# Mutating a nanobody against a SocA-like Panacea domain

The target is an antitoxin SocA-like Panacea domain-containing protein from Bacteroidales: MALIQPMTQDDILKLKAVALYVINKCKSIDFIHLFKIIYFADRKHYATYGRRIVKDTFCAMQNGPVPSNLYNAVKIARGKEELSGKLMSLKTISDAIVISDPSADYVISAKELADREELSLSDIKMLDESINENIRLTFDEVSEKSHDKAWNVANTKHQNSEMDPHLIAESGGASEEMMDFIKEIEVCFAN

The starting binder is a nanobody (VHH): QVQLQESGGGLVQAGGSLRLSCAASGSISNIFSMGWYRQAPGKQREFVAISRNSGPLYAGSVKGRFTISRDNAKNTVYLQMNSLEPEDTAVYYCNVMTRRDQYWGQGTQVTVSA

Backbone model:
């Protein structure tokens, strides 16, 4: 079960571009590596620059952080979740990916190229670094690496708890000054 | 849509000063902040200084030595770097943040020799 947080249409298009960028770069990829690569890139970008790459909600699952809306799009594409109600906004993502072999439920291919207009130079730099650092790690290695402070705090509450974005930034190495900037951005860009 | 042009980098002896500038052109409305980041060889890019309406923000390592200022009429941000140390050697990148987007310059090299 994944928690769904509403995303704007622009946020969904950004999430789609990020996911497709990683899938395009890797040709195909299991969703565990996909999710962790995105998490590590987003965490580092947030901690360094004060802005997220994606606005998805990360939940603490047993194998590490999971971007909840992207996971729902993957489940829709697999036929494990129905495309209806609040999930209709995810159609553009689920239609863009393929789970090519039911016996290899973890492997995702892309039907589309990522919309590069959605991706800044810093987004791409962090995504590329995360791919290079993590694509060759085993399932257990990438999962264990993702059990940072933000994950641990959320995991002690209950299964699939939302991870606190401020703890995500802290886990990525944000300084006190950067944390103050992050909080100002949240206030100024709210609503 | 926004283009950033950096200048002012170079080679300087320890204890010296440099002034960086970065001019933003193109669609220039809604700038929230303008600032500087740096990346030394083999290290992660790090925040240096950010100019915003609520006042300047500095990384701890540069407080008291660097001063950021902004000319809003020209959409230009400046970084005055005094008392430079070899540890300040890096490529310095201009950054502009709007509500929707973040833009980067190509970087300017600052080298501080002992």
């Amino acid at each position: 079960m994944a928690l769904i947080q509403p995303m704007t249409q622009d946020d969904i298009l950004k999430l789609k571009a990020v996911a497709l960028y990683v899938i395009n770069k890797c040709k195909s990829i299991d969703f565990i590596h996909l999710f962790k690569i995105i998490y590590f890139a987003d965490r580092k970008h947030y901690a360094t620059y004060g802005r997220r790459i994606v606005k998805d909600t990360f939940c603490a699952m047993q194998n590490g952080p999971v971007p909840s809306n992207l996971y729902n799009a993957v489940k829709i594409a697999r036929g494990k979740e129905e495309l209806s109600g609040k999930l209709m906004s995810l159609k553009t993502i689920s239609d863009a990916i393929v789970i090519s072999d039911p016996s290899a439920d973890y492997v995702i291919s892309a039907k589309e190229l990522a919309d590069r207009e959605e991706l800044s130079l810093s987004d791409i730099k962090m995504l590329d670094e995360s791919i290079n650092e993590n694509i060759r790690l085993t399932f257990d290695e990438v999962s264990e690496k993702s059990h940072d402070k933000a994950w641990n705090v959320a995991n002690t509450k209950h299964q699939n708890s939302e991870m606190d974005p401020h703890l995500i930034a802290e886990s990525g190495g944000a300084s006190e000054e950067m944390m103050d900037f992050i909080k100002e951005i949240e206030v100024c860009f709210a609503n | 849509q926004v283009q950033l042009q950096e200048s002012g980098g170079g080679l300087v002896q320890a204890g010296g000063s440099l002034r960086l500038s970065c001019a933003a052109s193109g669609s220039i409305s809604n700038i929230f902040s303008m600032g500087w980041y740096r990346q030394a060889p083999g290290k992660q890019r790090e925040f240096v200084a950010i100019s915003r309406n609520s006042g300047p923000l500095y990384a701890g390592s540069v407080k008291g030595r660097f001063t950021i200022s902004r000319d809003n009429a020209k959409n230009t941000v400046y970084l005055q770097m005094n008392s430079l140390e070899p540890e300040d050697t890096a490529v310095y990148y201009c950054n502009v943040m709007t509500r929707r987007d973040q833009y980067w310059g190509q970087g300017t090299q600052v080298t501080v020799s002992a």

The site is mostly helical, and residues are numbered sequentially along each chain, without an antibody numbering scheme. The target's Glu177, Met178, Phe181, Glu184, Ile185, Cys188 and Phe189 form a largely hydrophobic face flanked by acids, which all three CDRs and part of the framework approach. A second patch, including the target's Lys44, Tyr49, Arg51 and Ser122, meets the framework and CDR3.

All structures and outcomes here are model predictions, and none has been measured. Each step makes one mutation in the current lead, initially the starting binder, and is compared with that lead.

## Step 1: Leu57 to His

Leu57 to His, in CDR2, comes out far behind in the prediction. Leucine rests against the target's Glu177 and Phe181, while the histidine variant cannot be placed reliably on the target. A polar ring may be a poor substitute for an aliphatic group beside Phe181, but there are no dependable new contacts to check this against.

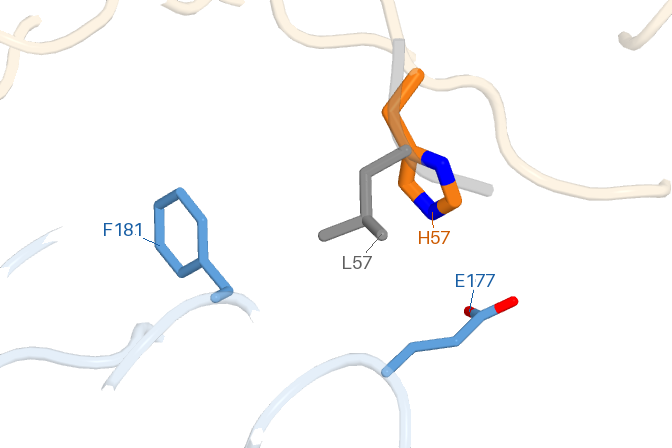
Leu57 to His near the target's Glu177 and Phe181, with the old side chain gray, the new one orange and target residues blue. In every panel, a dashed line is a polar contact in that particular model; only those that persist from model to model count as bonds in the text.

## Step 2: Asp101 to Leu

In CDR3, Asp101 to Leu is computed to be favorable. Aspartate only grazes the target's Arg51, whereas leucine lies against its Glu118, Leu119 and Ser120. The binder's Arg100 picks up contacts with the target's Asp10 and Lys14, while binder residues 98 and 99 lose their backbone hydrogen bonds to Arg51. Removing a negative charge near an acidic stretch of the target may contribute. The Leu101 variant becomes the current lead.

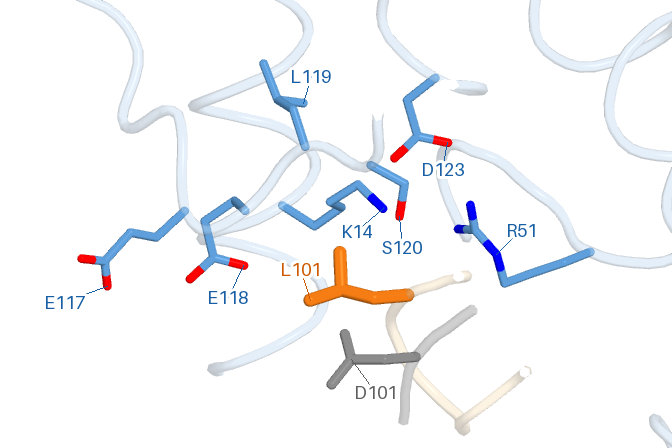
Asp101 to Leu, with the target's Arg51, Glu118, Leu119 and Ser120.

## Step 3: Ile50 to Phe

The prediction puts Ile50 to Phe, in CDR2, behind the current lead. Both side chains touch the target's Phe181, so the ring finds no new partner, and the binder's Phe47 loses contact with the target's Glu177 and Met178. The extra bulk probably disturbs the neighboring packing.

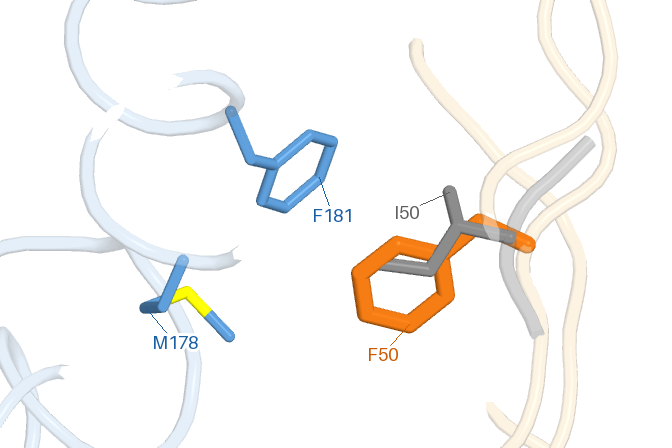
Ile50 to Phe beside the target's Met178 and Phe181.

## Step 4: Leu57 to His, with Leu101 present

Leu57 to His, now made in the Leu101 background, is computed to be strongly unfavorable. Once more, leucine's fit against the target's Glu177 and Phe181 gives way to a complex too uncertain to interpret. The change in CDR3 does not make histidine tolerable here.

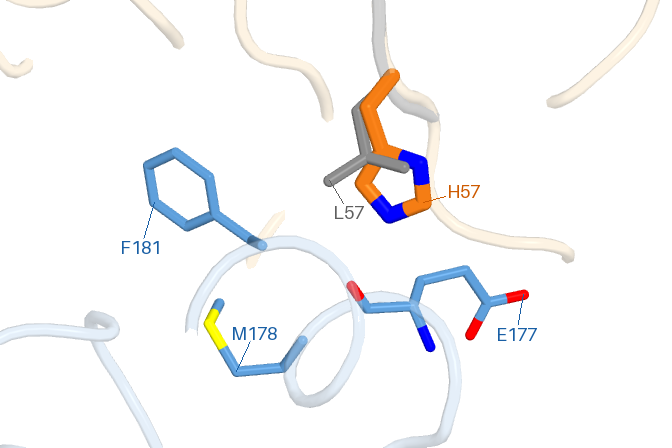
Leu57 to His, overlaid on the earlier design's pose, with the target's Glu177, Met178 and Phe181.

## Step 5: Ile50 to Trp

Ile50 to Trp comes out far behind in the prediction. Tryptophan still meets the target's Phe181, and the backbone of the binder's Gly60 gains a hydrogen bond to the target's Glu177. However, the binder's Phe32 and Phe47 lose contact with Glu184 and Glu177, respectively. The larger ring fares worse than phenylalanine, which suggests that space is limited.

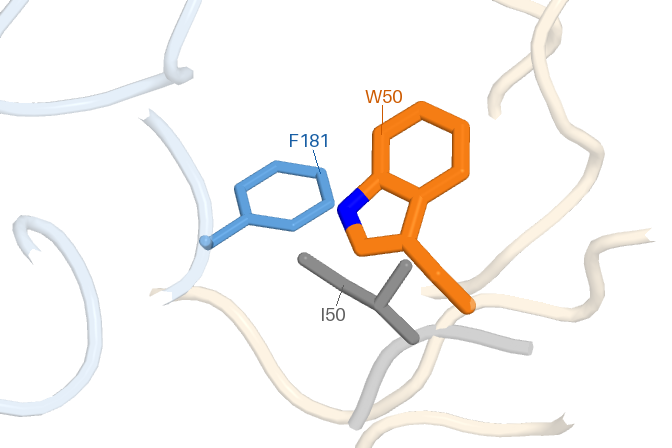
Ile50 to Trp against the target's Phe181.

## Step 6: Leu101 to Ile

Leu101 to Ile is computed to be unfavorable. Of leucine's target partners, Glu118, Leu119 and Ser120, isoleucine keeps only Ser120. The loop regains its backbone hydrogen bonds to the target's Arg51, but the binder's Gln102 loses its own bond to that residue. Since the two side chains are isomers, hydrophobicity alone seems insufficient to describe this position.

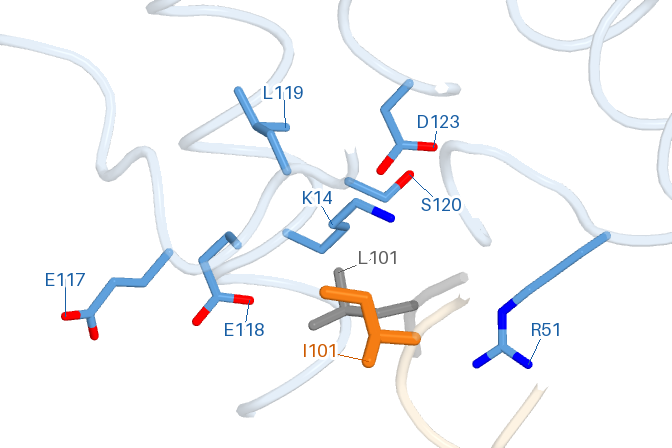
Leu101 to Ile near the target's Arg51, Glu118, Leu119 and Ser120.

## Step 7: Arg52 to Lys

Arg52 to Lys, in CDR2, comes out about level in the prediction. Like arginine, lysine lies along the target's Phe181 and Glu184 and forms a salt bridge with Glu184. Either long, positively charged side chain appears able to do the job. The current lead keeps Arg52.

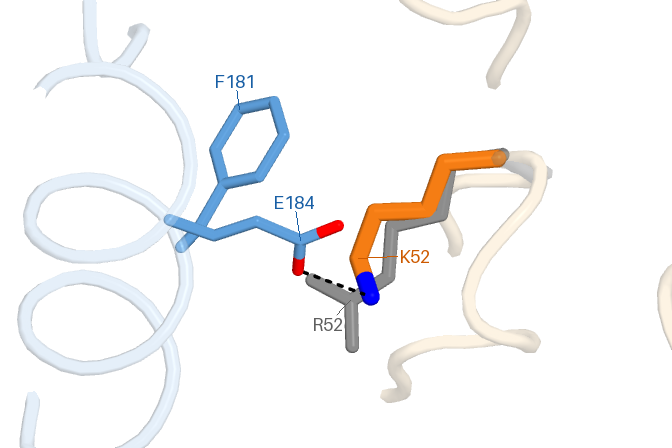
Arg52 to Lys, with the target's Phe181 and Glu184.

## Step 8: Arg99 to Pro

Back in CDR3, Arg99 to Pro falls behind in the prediction. Arginine rests on the target's Phe189 and sits near the like-charged Lys55. Proline keeps the Phe189 contact, removes that charge pairing and restores a backbone hydrogen bond to the target's Arg51. Elsewhere, the binder's Arg100 loses its bond to the target's Lys14, and Leu101 leaves Glu118. These mixed changes do not clearly explain the result.

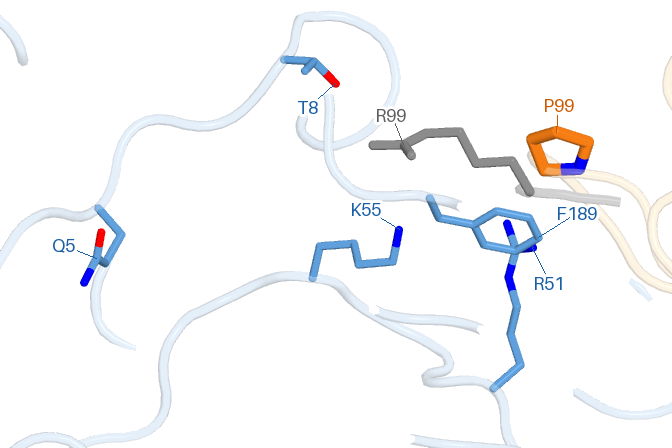
Arg99 to Pro among the target's Arg51, Lys55 and Phe189.

## Step 9: Gln102 to Trp

Gln102 to Trp, also in CDR3, is computed to be strongly unfavorable. Glutamine hydrogen bonds to the target's Arg51 and, through its backbone, to Ser120. Tryptophan touches the target's His45, Arg51 and Ser120 and bonds to Ser120, but gives up the Arg51 bond. Farther away, the binder's Arg52 loses contact with the target's Phe181, so the large indole may fit only by shifting the binder.

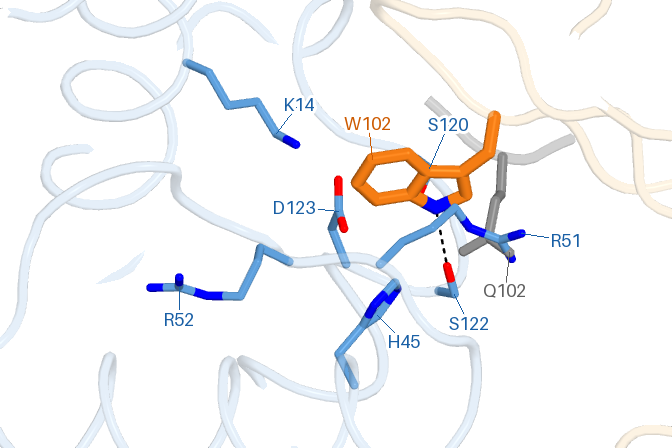
Gln102 to Trp, with the target's His45, Arg51, Ser120 and Ser122.

## Step 10: Arg52 to His

The prediction places Arg52 to His far behind. Histidine still touches the target's Phe181 and Glu184, but the salt bridge to Glu184 becomes a simple hydrogen bond. The binder's Phe32 also loses Glu184, and its Arg45 loses the target's Tyr49. A short, mostly neutral ring probably cannot supply the charge and reach of arginine or lysine.

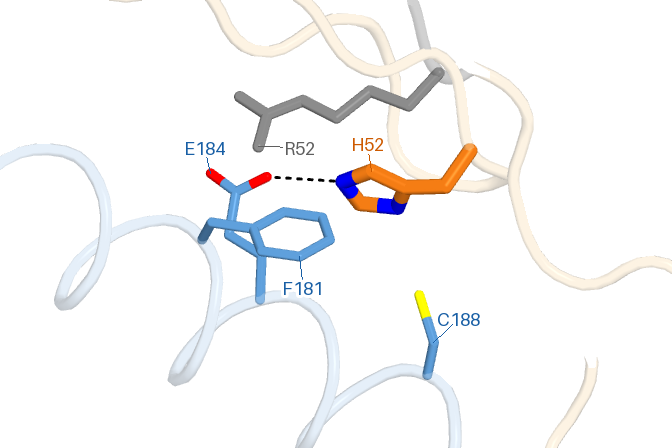
Arg52 to His near the target's Phe181, Glu184 and Cys188.

## Step 11: Arg52 to Trp

Arg52 to Trp is computed to be highly unfavorable. The indole lies against the target's Phe181 and Glu184 with no salt bridge, and the binder's Phe32 and Phe47 lose their contacts with Glu184 and Glu177, respectively. The likely costs are the missing charge and a rigid ring that crowds its neighbors.

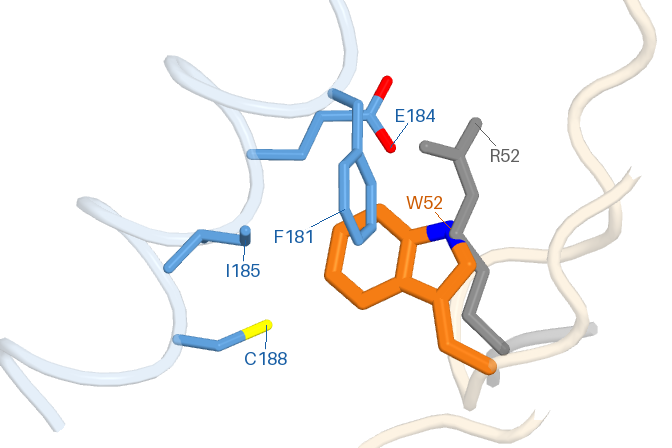
Arg52 to Trp beside the target's Phe181, Glu184, Ile185 and Cys188.

## Step 12: Leu101 to Thr

Leu101 to Thr makes little difference in the prediction. Threonine gives up leucine's packing on the target's Glu118, Leu119 and Ser120 and only brushes Arg51 and Ser120, while the loop's backbone hydrogen bonds to Arg51 return. Leucine's packing therefore looks dispensable, and its advantage over aspartate may owe more to the removed charge. The contacts do not explain why threonine holds level when the similarly branched isoleucine does not. Leu101 stays.

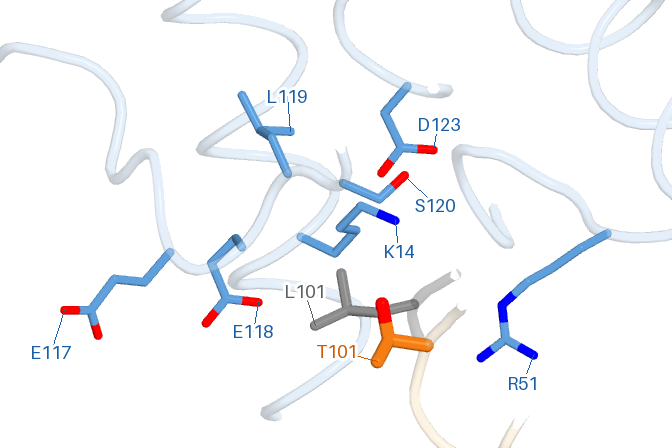
Leu101 to Thr, with the target's Arg51, Glu118, Leu119 and Ser120.

## Step 13: Arg99 to Ser

Arg99 to Ser is computed to be unfavorable. Serine makes a backbone hydrogen bond to the target's Arg51 but no longer reaches Phe189, and the binder's Arg52 comes off the target's Phe181. Losing Phe189 cannot be the whole explanation, because proline keeps that contact and also trails.

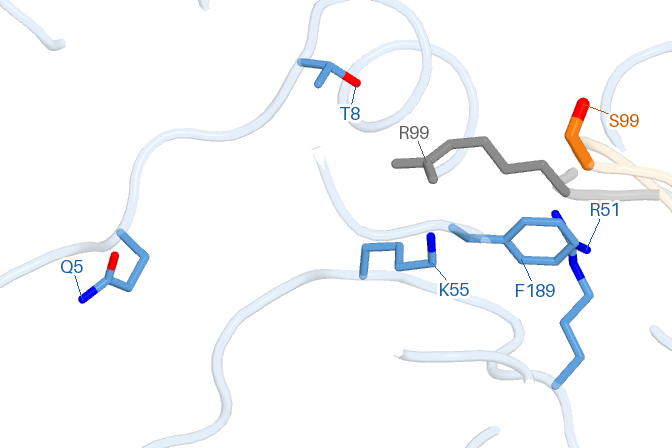
Arg99 to Ser near the target's Arg51, Lys55 and Phe189.

## Step 14: Arg52 to Ile

Arg52 to Ile comes out behind in the prediction. Isoleucine preserves the packing on the target's Phe181 and Glu184 but cannot form the salt bridge, and the binder's Leu57 loses the target's Glu177. Every uncharged replacement so far trails, pointing to the charge pair. Isoleucine may suffer less than the rings because it is easier to accommodate.

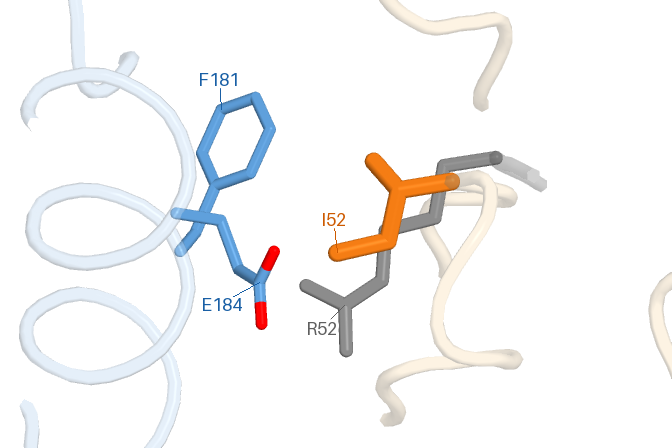
Arg52 to Ile against the target's Phe181 and Glu184.

## Step 15: Arg99 to Tyr

Arg99 to Tyr is computed to be unfavorable. Tyrosine keeps the contact with the target's Phe189 and gains a backbone hydrogen bond to Arg51, but the binder's Leu101 leaves the target's Glu118 and Leu119. As with proline and serine, removing the positive charge near the target's Lys55 brings no net benefit. Arginine's length and charge may be worth more than that repulsion costs.

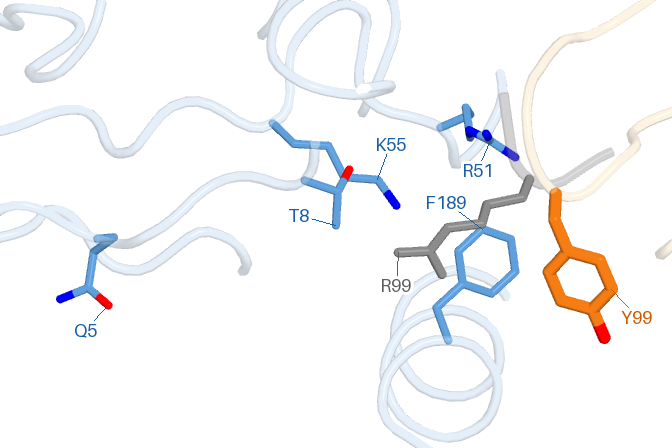
Arg99 to Tyr, with the target's Arg51, Lys55 and Phe189.

## Step 16: Gln102 to Phe

Gln102 to Phe comes out ahead in the prediction. Phenylalanine trades glutamine's hydrogen bonds to the target's Arg51 and Ser120 for packing against His45, Tyr49 and Arg51. The binder's Met97 also gains the target's Phe189, and Thr98 regains its backbone bond to Arg51. A nonpolar group that reaches Tyr49, which tryptophan does not, plausibly suits this patch. The current lead now carries Leu101 and Phe102.

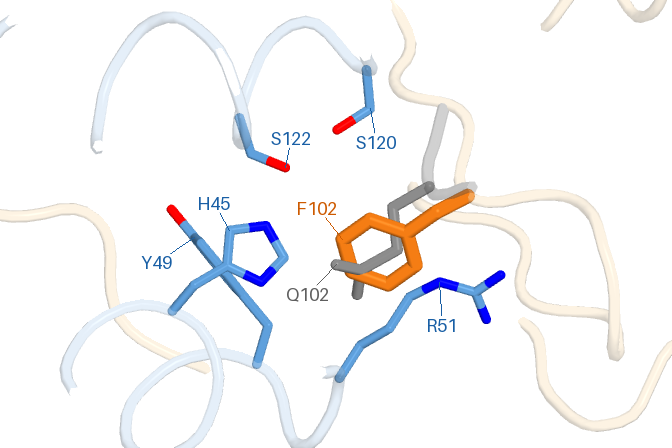
Gln102 to Phe beside the target's His45, Tyr49 and Arg51.

## Step 17: Phe102 to Leu

Phe102 to Leu is computed to be roughly neutral. Leucine keeps the contact with the target's Tyr49 but loses His45 and Arg51. The binder's Arg100 exchanges a salt bridge with the target's Asp10 for a hydrogen bond to the backbone of Glu117. This suggests that nonpolar contact with Tyr49 matters more than having a ring. Phe102 is retained.

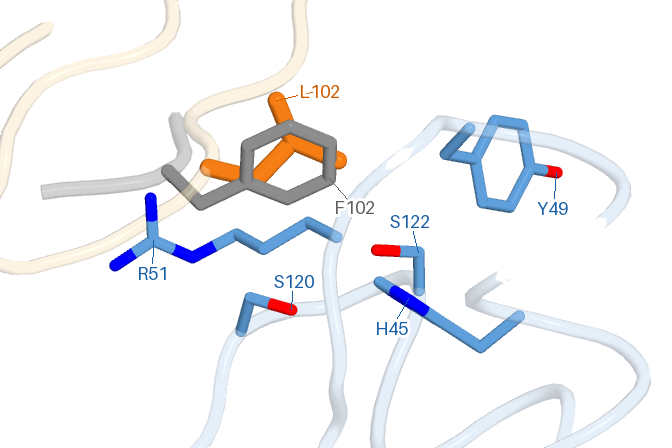
Phe102 to Leu, with the target's His45, Tyr49 and Arg51.

## Step 18: Arg99 to Asn

The prediction leaves Arg99 to Asn behind. In the current lead, arginine hydrogen bonds to the backbone of the target's Cys188 and Phe189. Asparagine loses those bonds, though it still touches Phe189 and keeps the backbone bond to the target's Arg51. The binder's Met97 also loses Phe189. A long, positive side chain probably suits the exposed carbonyls at the end of this helix, which would fit all the replacements tried here.

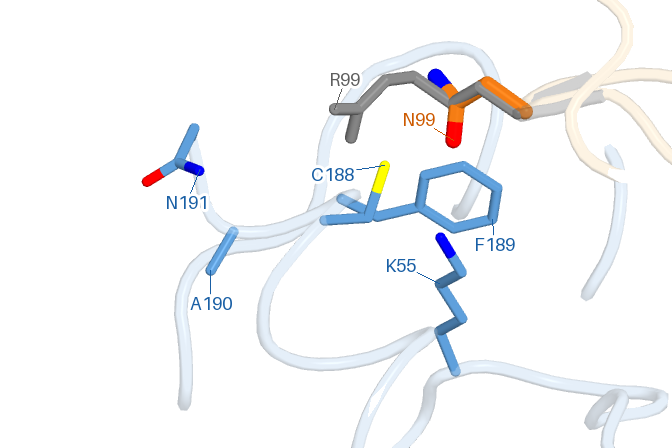
Arg99 to Asn near the target's Cys188, Phe189, Ala190 and Asn191.

## The resulting design

The best design overall combines Asp101 to Leu with Gln102 to Phe: QVQLQESGGGLVQAGGSLRLSCAASGSISNIFSMGWYRQAPGKQREFVAISRNSGPLYAGSVKGRFTISRDNAKNTVYLQMNSLEPEDTAVYYCNVMTRRLFYWGQGTQVTVSA

It comes out far ahead of the starting binder in the prediction, and its interface is modelled with confidence.

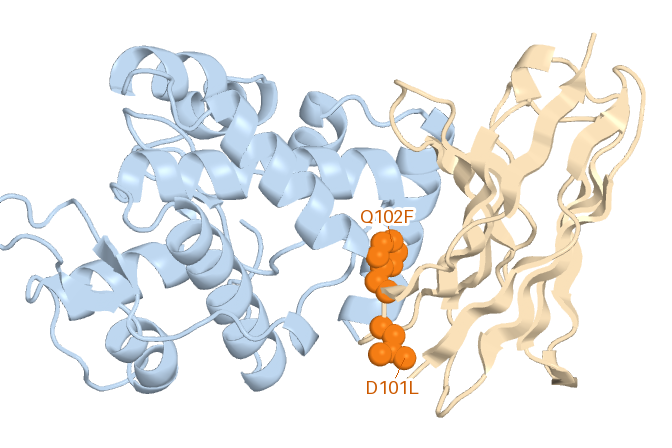
The whole final complex, with the target pale blue, the binder pale orange and the side chains that differ from the start as orange spheres.

## What this target wants from a binder

The predictions favor close nonpolar packing around the target's Phe181, supplied by the binder's Phe32, Ile50, Leu57 and Met97. Of these, only positions 50 and 57 are tested, and both prefer their original aliphatic side chains. Avoid large aromatics at 50 and histidine at 57.

They also favor long, positive side chains at binder positions 52 and 99. Arginine or lysine at 52 pairs with the target's Glu184, while histidine, tryptophan and isoleucine all trail. At 99, arginine reaches the helix end at the target's Cys188 and Phe189 and is preferred to proline, serine, tyrosine and asparagine.

The target's Tyr49 is already contacted by the binder's untested framework residues Tyr37, Arg45 and Trp104. The predictions favor adding a moderately sized hydrophobic residue at binder position 102, either phenylalanine or leucine, and avoiding tryptophan. Position 101 is less clear-cut, since Leu101 is not among the main contacts of the final complex. There the predictions favor leucine or threonine over aspartate or isoleucine.